# Mutating a helical minibinder against a Tamlana TonB-dependent receptor

The binder covered a surface made largely of loops on its target, a TonB-dependent receptor from Tamlana. Aromatic and aliphatic side chains lay there beside a cluster of acidic ones, with strands and a helical segment completing the site. The minibinder had 69 residues and met this surface mainly with the first of its two helices.

Target sequence: MKHFLIALSFVFTGTLFAQNSNTISGELFDAELENTPLAFAEVLIKETGEKTLTNAEGSFKLNATQNTDYTLVFSFAGYDNKEVSIKTASKGNKTLKVMLHAKTISFEDLAMALAKAENKTTTPNN

Starting binder sequence: DPEKEMRIEIIILLLRISGRLLVFYIRLHHRLKKAGAPEEFVEAAQDMIEYYSESIEELAELLEEVEAQ

A model of the two together, with the target as the first chain:
């Protein structure tokens, strides 16, 4: 499956990089299917209120200040939110691998409910 | 440029919707295969995976074009 991170991640990360190149990056996956990325999920920096999106590969990248505490809130529709607290080092980059769990009422459950409703009308959609 | 920003917001919304649907069909495909569902349902789920993968690719290219204007 050929997918390009390019458009969204490329655009949002094309701004100024912070001095000293401290970077928080990571990947966001489905907890049940561990190789399935969560594309275009929201990553919120609680301390600043700034938001970014994961790309098609589930990847995100944030500029950060060294030796600073950050709280990241990961959100994806139909999944439980997750908070991750991190502290950037005096040097080097921080890389995260984050898993989100689908809520009890997942999009799959909703799709099954919608399919049940469609069976009462007539022709199924293609 | 307010029109440019609106177009960007719409494309991003479509990307978020497409990303969510892509994950939905990946999970459906996996469960159908595991349950031993008839091949036509497995193939239909795979077709939807390919559809939303391609849609994301096209929307991402469009976003790049709009942002370059």
């Amino acid at each position: 499956m050929k997918h390009f991170l390019i458009a969204l991640s490329f655009v949002f990360t094309g701004t100024l990089f912070a001095q000293n190149s401290n970077t928080i990056s990571g990947e966001l996956f489905d907890a049940e299917l561990e190789n399935t990325p969560l594309a275009f999920a929201e990553v919120l920096i609680k301390e600043t209120g700034e938001k970014t999106l994961t790309n098609a590969e589930g990847s995100f990248k944030l500029n950060a200040t060294q030796n600073t505490d950050y709280t990241l809130v990961f959100s994806f529709a139909g999944y439980d939110n997750k908070e991750v607290s991190i502290k950037t080092a005096s040097k080097g980059n921080k890389t995260l691998k984050v898993m989100l769990h689908a809520k009890t009422i997942s999009f799959e459950d909703l799709a099954m409910a919608l399919a049940k409703a469609e069976n009462k009308t007539t022709t199924p959609n293609n | 440029d307010p029109e440019k920003e609106m177009r960007i917001e719409i494309i991003i919304l479509l990307l978020r919707i497409s990303g969510r649907l892509l994950v939905f069909y990946i999970r459906l495909h996996h469960r159908l295969k595991k349950a031993g569902a008839p091949e036509e349902f497995v193939e239909a789920a795979q077709d939807m995976i390919e559809y939303y993968s391609e849609s994301i690719e096209e929307l991402a290219e469009l976003l790049e074009e709009v942002e370059a204007q």

At the outset, the binder's Leu15, Arg16 and Ile56 gathered around target Phe40. Farther along helix 1, binder Arg20 and Val23 lay against target Phe76, while binder Arg27 and Arg31 faced the acidic cluster.

All structures and outcomes here were computed rather than measured, so every effect on binding is a prediction. Each step was made from, and compared with, the best design so far, which I call the baseline.

## Step 1: L28Y/E61M

Benchmarked against the starting design, the L28Y/E61M variant ranked about equally for predicted binding. Binder Leu28, in helix 1, had only grazed target Glu108, and the tyrosine made similarly slight contact with target Met112 as the pose shifted. The larger ring apparently found nowhere to bury itself. Binder position 61, in helix 2, had no steady contact as either glutamate or methionine. The starting design remained the baseline.

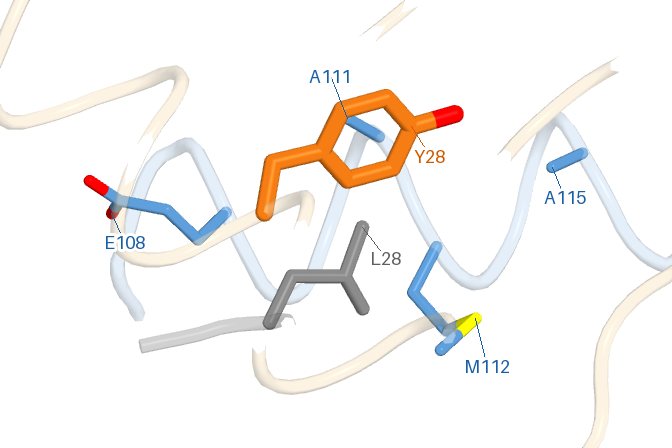
Binder mutation L28Y, with the old side chain in gray, the new one in orange, and target Glu108, Ala111, Met112 and Ala115 in blue. Here and below, any dashes link polar atoms that lie close in one sampled model; the text follows the consensus of the predictions, so the two can differ.

## Step 2: R20V/R31H

Upon R20V/R31H, the complex was predicted to form far more readily. Binder Arg20 had rested against target Phe76 and Ala77 and hydrogen-bonded to the Ala77 backbone. Valine gave up that bond but kept the packing. Binder Arg31 had formed salt bridges with target Glu32 and Glu108, whereas histidine merely brushed Glu32, and the pose shifted.

The design thus improved while losing polar contacts. My inference is that a compact hydrophobic residue suited the Phe76 patch better than a long charged one, though either mutation could have driven the gain. Both were carried into the new baseline.

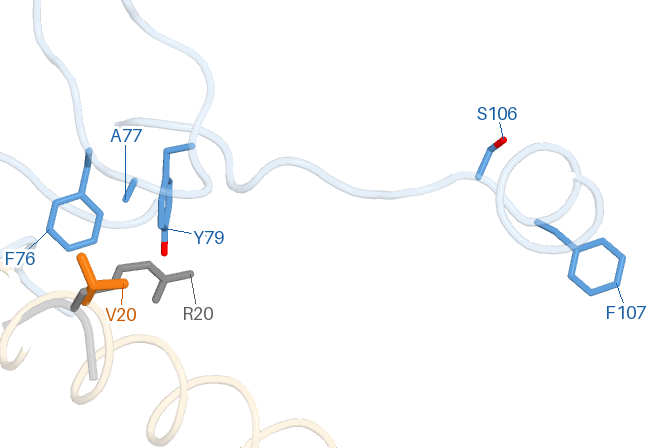
Binder mutation R20V with target Phe76, Ala77, Tyr79, Ser106 and Phe107.

## Step 3: V23S/R27D

With V23S/R27D installed, the design was predicted to be a far inferior binder. In the middle of helix 1, Val23 had nestled among target Thr36, Leu38, Phe76 and Tyr79. One turn along, binder Arg27 had formed salt bridges with target Asp30 and Glu32 and leaned on target Leu33.

The variant could not be placed reliably on the target, so its contacts were unknown. Serine presumably offered too little nonpolar surface, and aspartate would have brought a negative charge to an acidic site. Neither was kept.

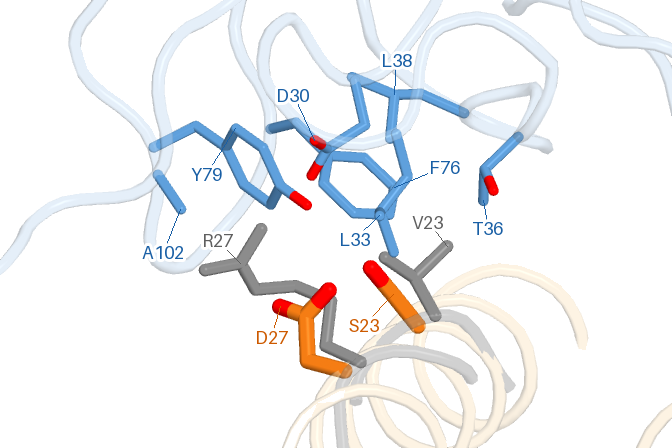
V23S/R27D laid onto the baseline pose, with target Asp30, Leu33, Thr36, Leu38, Phe76 and Tyr79.

## Step 4: I26L/R27E

I'd call I26L/R27E a heavy loser for predicted binding. Binder Ile26 had sat against target Thr36, and leucine was a conservative replacement. Glutamate at binder position 27, however, reversed the charge facing target Asp30 and Glu32. No dependable pose emerged. I suspect the charge reversal, although the pair did not isolate it, and the baseline stood.

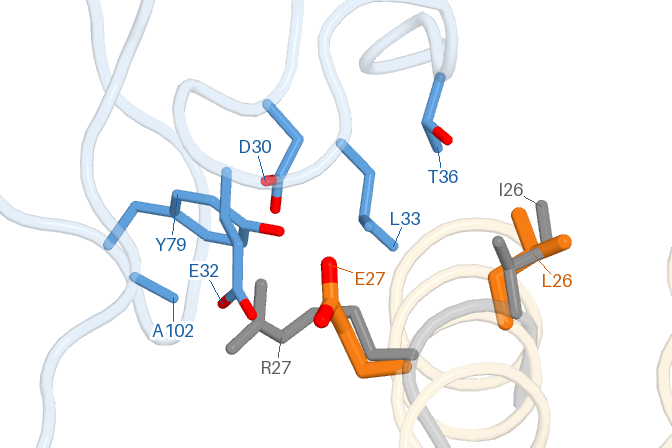
I26L/R27E superimposed on the baseline pose, with target Asp30, Glu32, Leu33 and Thr36.

## Step 5: L15I/R27Q

Set against the baseline, the L15I/R27Q variant ranked far lower for predicted binding. Binder Leu15 had contacted target Phe40, and isoleucine kept the hydrophobic character with different branching. Glutamine at binder position 27 could donate hydrogen bonds but could not replace the salt bridges to target Asp30 and Glu32. The placement was again uncertain, suggesting that simply avoiding repulsion was not enough. Both mutations were dropped.

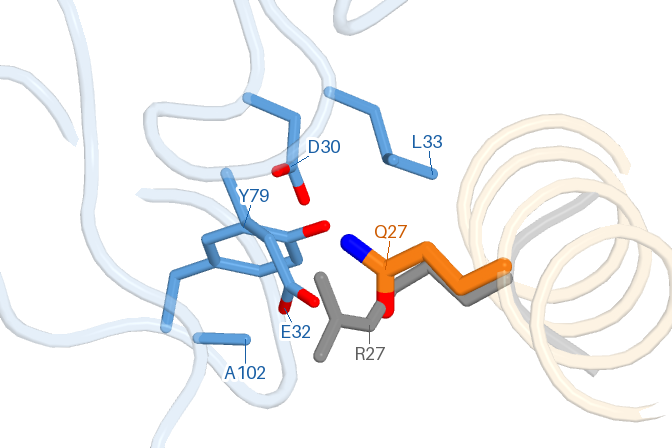
R27Q laid onto the baseline pose, near target Asp30, Glu32, Leu33, Tyr79 and Ala102.

## Step 6: G19I/R27M

After G19I/R27M, the complex was expected to form far less readily. Binder Gly19 had lightly touched target Ala39 and Phe76, so isoleucine may have been too bulky for that gap. Methionine could mimic the aliphatic stem of binder Arg27, but not the charged tip that paired with the target's acids. Without a trustworthy pose, I could not separate crowding from lost charge. The baseline was unchanged.

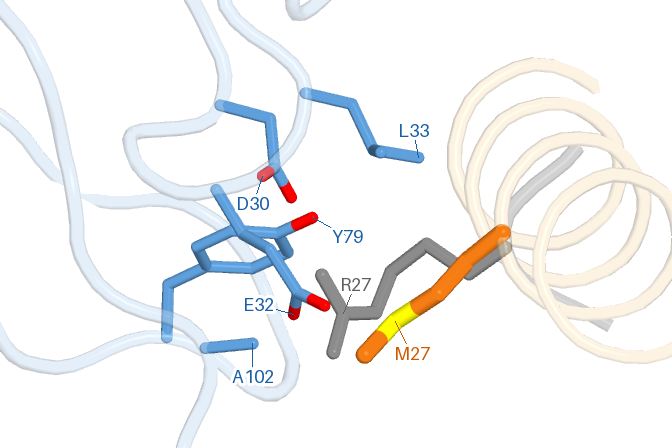
R27M superimposed on the baseline pose, with target Asp30, Glu32, Leu33, Tyr79 and Ala102.

## Step 7: I12R/V20L

Carrying I12R/V20L, the design was modelled as a far poorer binder. Binder Ile12, early in helix 1, had just reached target Leu53, and arginine found no lasting partner. Leucine at binder position 20 met target Phe76 and Ala77, as valine had. These contacts did not explain so large a loss. Leucine's extra reach may have fitted less well, but the new arginine could equally have been responsible. Neither went forward.

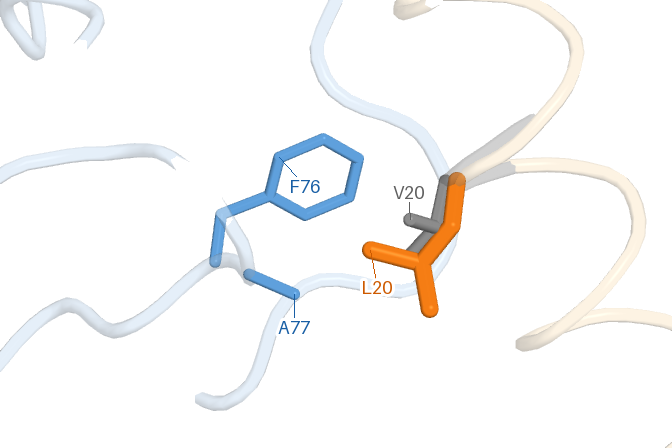
V20L beside target Phe76 and Ala77, with the old binder laid onto the new pose.

## Step 8: R16E/V23L

I'd count R16E/V23L a loser for predicted binding. Binder position 16 stayed against target Leu53 despite its reversed charge. At binder position 23, leucine retained target Leu38 and Phe76 but lost valine's contacts with target Thr36 and Tyr79. The larger residue thus engaged less of the pocket, which suggests that shape mattered there, although the glutamate may also have cost something. The baseline held.

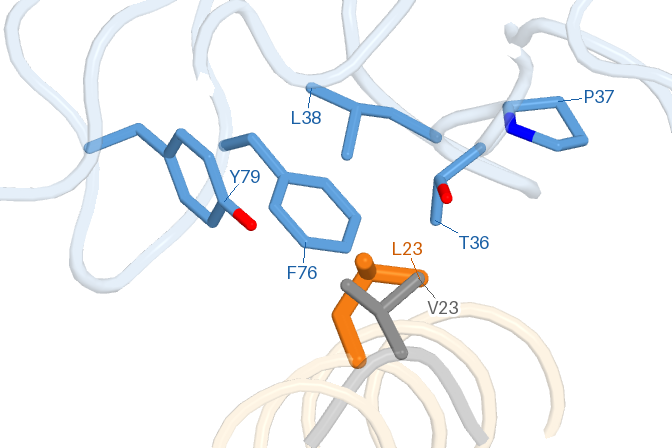
V23L among target Thr36, Pro37, Leu38, Phe76 and Tyr79.

## Step 9: L15A/V20A

Compared with the baseline, the L15A/V20A variant ranked lower for computed binding. Alanine at binder position 15 still met target Phe40, but at position 20 it only skimmed target Phe76 and Ala77, where valine had packed. Both mutations trimmed nonpolar surface from helix 1, and the contacts pointed to position 20 as the likelier source of the loss. The pair was discarded.

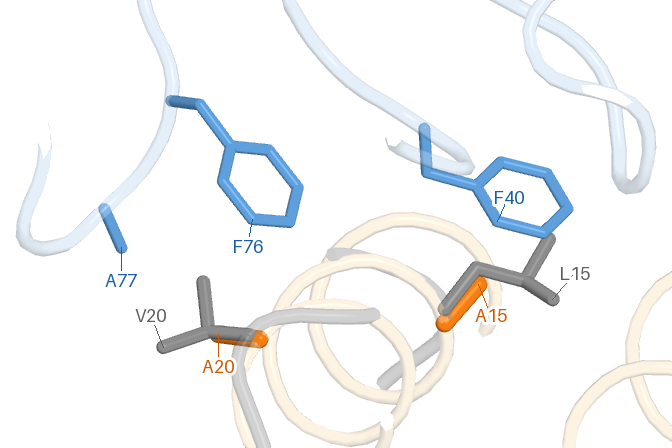
L15A/V20A with target Phe40, Phe76 and Ala77, the old binder laid onto the new pose.

## Step 10: G19A/E67K

Upon G19A/E67K, the complex was predicted to form more readily. Where binder Gly19 had made only glancing contact with target Ala39 and Phe76, alanine settled against Ala39. Nearby, binder Arg16 gained a hydrogen bond to the backbone of target Phe40. Binder position 67, near the end of helix 2, had no steady contact before or after.

A methyl group can fill a small gap, and alanine favors a helix more than glycine does, so G19A seemed the likelier contributor. An effect of the charge change at position 67 could not be excluded. This variant became the baseline.

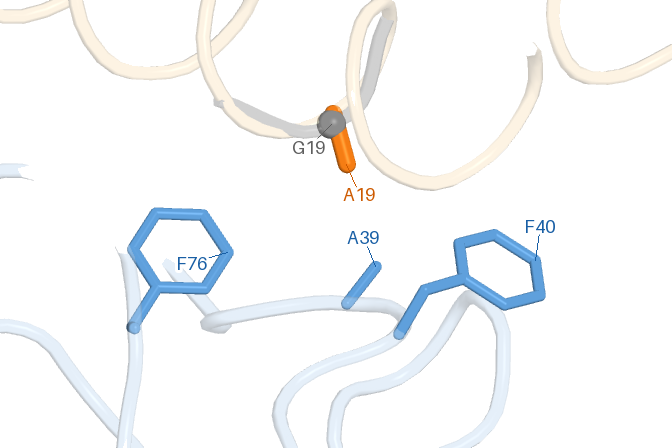
G19A beside target Ala39, Phe40 and Phe76, with the old binder laid onto the new pose.

## Step 11: L15M/I49A

With L15M/I49A in place, the design was predicted to be a roughly equivalent binder. Methionine at binder position 15 lay against target Phe40 as leucine had, a reasonable exchange between nonpolar residues of similar size. Binder position 49, in helix 2, did not consistently engage the target as isoleucine or alanine. The baseline was retained.

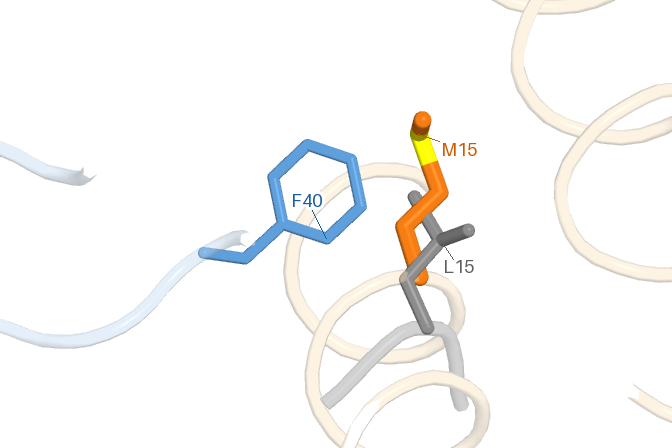
L15M next to target Phe40.

## Step 12: R27Q/F41Q

I'd call R27Q/F41Q a loser for modelled binding, by a wide margin. In this baseline, binder Arg27 paired with target Asp30 and Glu32 and lay against target Ala102 and Phe107. Binder Phe41, in helix 2, contacted Leu114 and Glu118 on the target's helix. The glutamines removed a charge at one site and an aromatic ring at the other, and no reliable pose resulted. This echoed step 5, though losing Phe41 may have added to the damage. Neither mutation was kept.

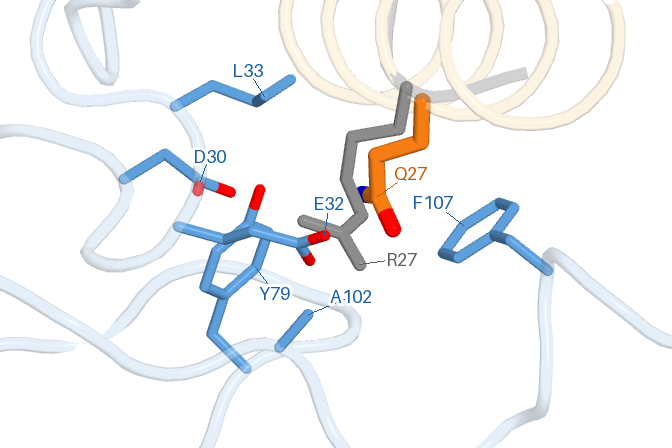
R27Q laid onto the baseline pose, with target Asp30, Glu32, Ala102 and Phe107.

## Step 13: E50D/E64A

Benchmarked against the baseline, the E50D/E64A variant ranked about level for predicted binding. Both positions lay in binder helix 2, without steady target contacts in either design. Shortening one acid and removing another away from the interface apparently mattered little, and the baseline stayed.

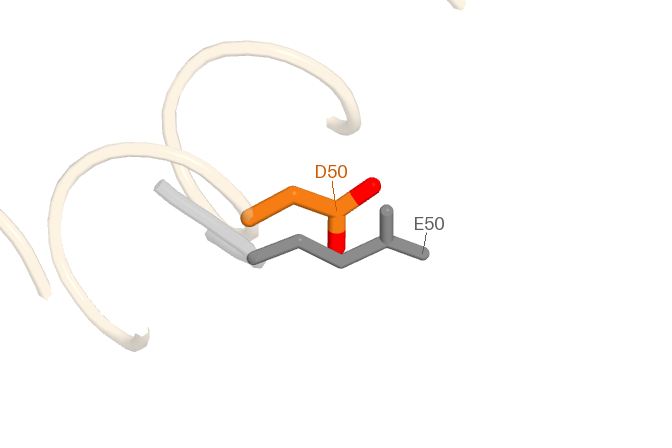
E50D on the binder, with no target residue close enough to be drawn.

## Step 14: R27P/E40D

Following R27P/E40D, the complex was expected to form far less readily. Proline could not make binder Arg27's salt bridges to target Asp30 and Glu32 and, lacking a backbone NH, probably disturbed helix 1 too. Binder Glu40, in helix 2, had sat near the like charge of target Glu118, and aspartate preserved that negative charge. The variant had no credible placement on the target and was set aside.

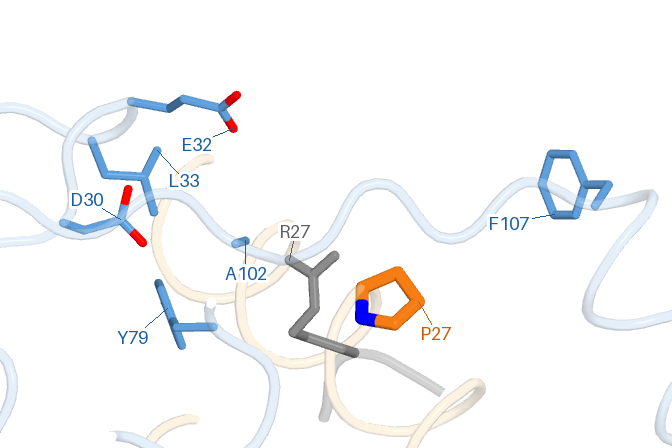
R27P with target Asp30, Glu32, Leu33, Tyr79, Ala102 and Phe107.

## Step 15: L32M/P38K

With L32M/P38K installed, the design was modelled as about an equal binder. Binder Leu32, in helix 1, had contacted target Ala111, and Pro38, in the binder's loop, had contacted target Glu118. Neither replacement held a steady contact, but binder Glu40 also ceased to sit close to target Glu118. Relief of that repulsion may have offset the lost packing, or these peripheral contacts may have been worth little. The baseline did not change.

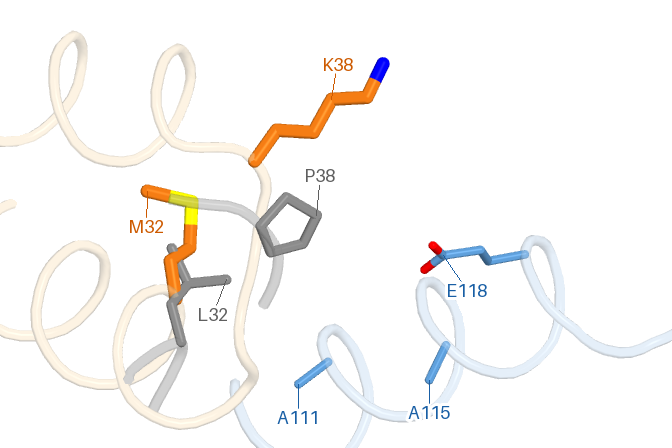
L32M/P38K with target Ala111, Ala115 and Glu118.

## Step 16: F24V/L28P

I'd judge F24V/L28P a severe loser for predicted binding. Binder Phe24 had rested on target Phe107 and Leu110, and binder Leu28 on target Leu110 and Leu114. Neither new residue maintained contact, and the pose shifted. Binder Val23 lost target Thr36, while binder Arg27 and His31 lost target Phe107.

A new salt bridge between binder Arg16 and target Glu42 did not make up the difference. A smaller side chain and a proline within helix 1 probably combined to undo the packing against the target's helix. Both mutations were dropped.

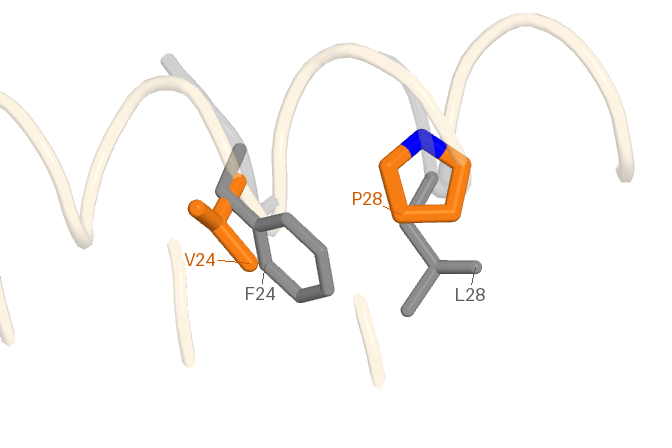
F24V/L28P with the old binder laid onto the new pose and no target residue near enough to be drawn.

## The design with G19A/R20V/R31H/E67K

The best design overall came from step 10 and carried G19A/R20V/R31H/E67K. It ranked far above the start for predicted binding, and its interface was modelled with confidence.

Final binder sequence: DPEKEMRIEIIILLLRISAVLLVFYIRLHHHLKKAGAPEEFVEAAQDMIEYYSESIEELAELLEEVKAQ

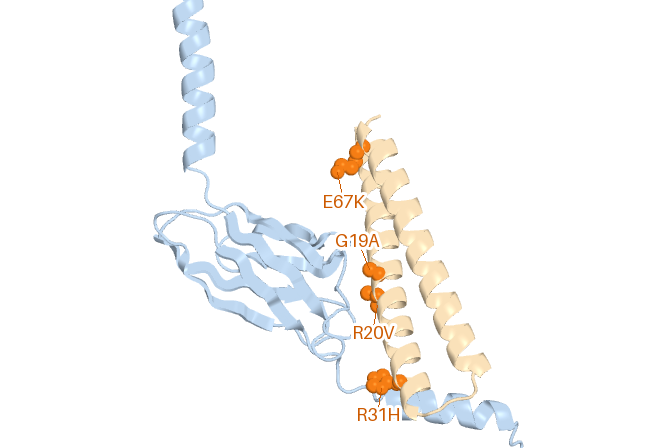
The whole final complex, with the target in pale blue, the binder in pale orange, and the side chains changed by G19A/R20V/R31H/E67K as orange spheres.

## What the predictions favored

The predictions favored an interface carried by binder helix 1, with arginine at position 27 facing target Asp30 and Glu32. Every variant that replaced it, whether with an acid, glutamine, methionine or proline, fared far worse. Each had a second mutation, but the consistency made this the strongest lesson.

Against the target's loops, the favored binder residues were compact and nonpolar: Ala19 on target Ala39, Val20 on target Phe76 and Ala77, and Val23 among target Thr36, Leu38, Phe76 and Tyr79. Target Phe40 accepted leucine or methionine at binder position 15, with binder Arg16 bonding to its backbone. The target's helix was covered by larger hydrophobic residues, binder Phe24, Leu28 and Phe41, while binder His31 lay against target Phe107 and Glu108 and hydrogen-bonded to target Glu32.

With the caveat that mutations came in pairs, the predictions argued against losing the binder's Arg27, putting proline in helix 1, adding a bulky residue at position 19, shrinking Phe24, or moving to either a larger or a smaller residue than valine at positions 20 and 23.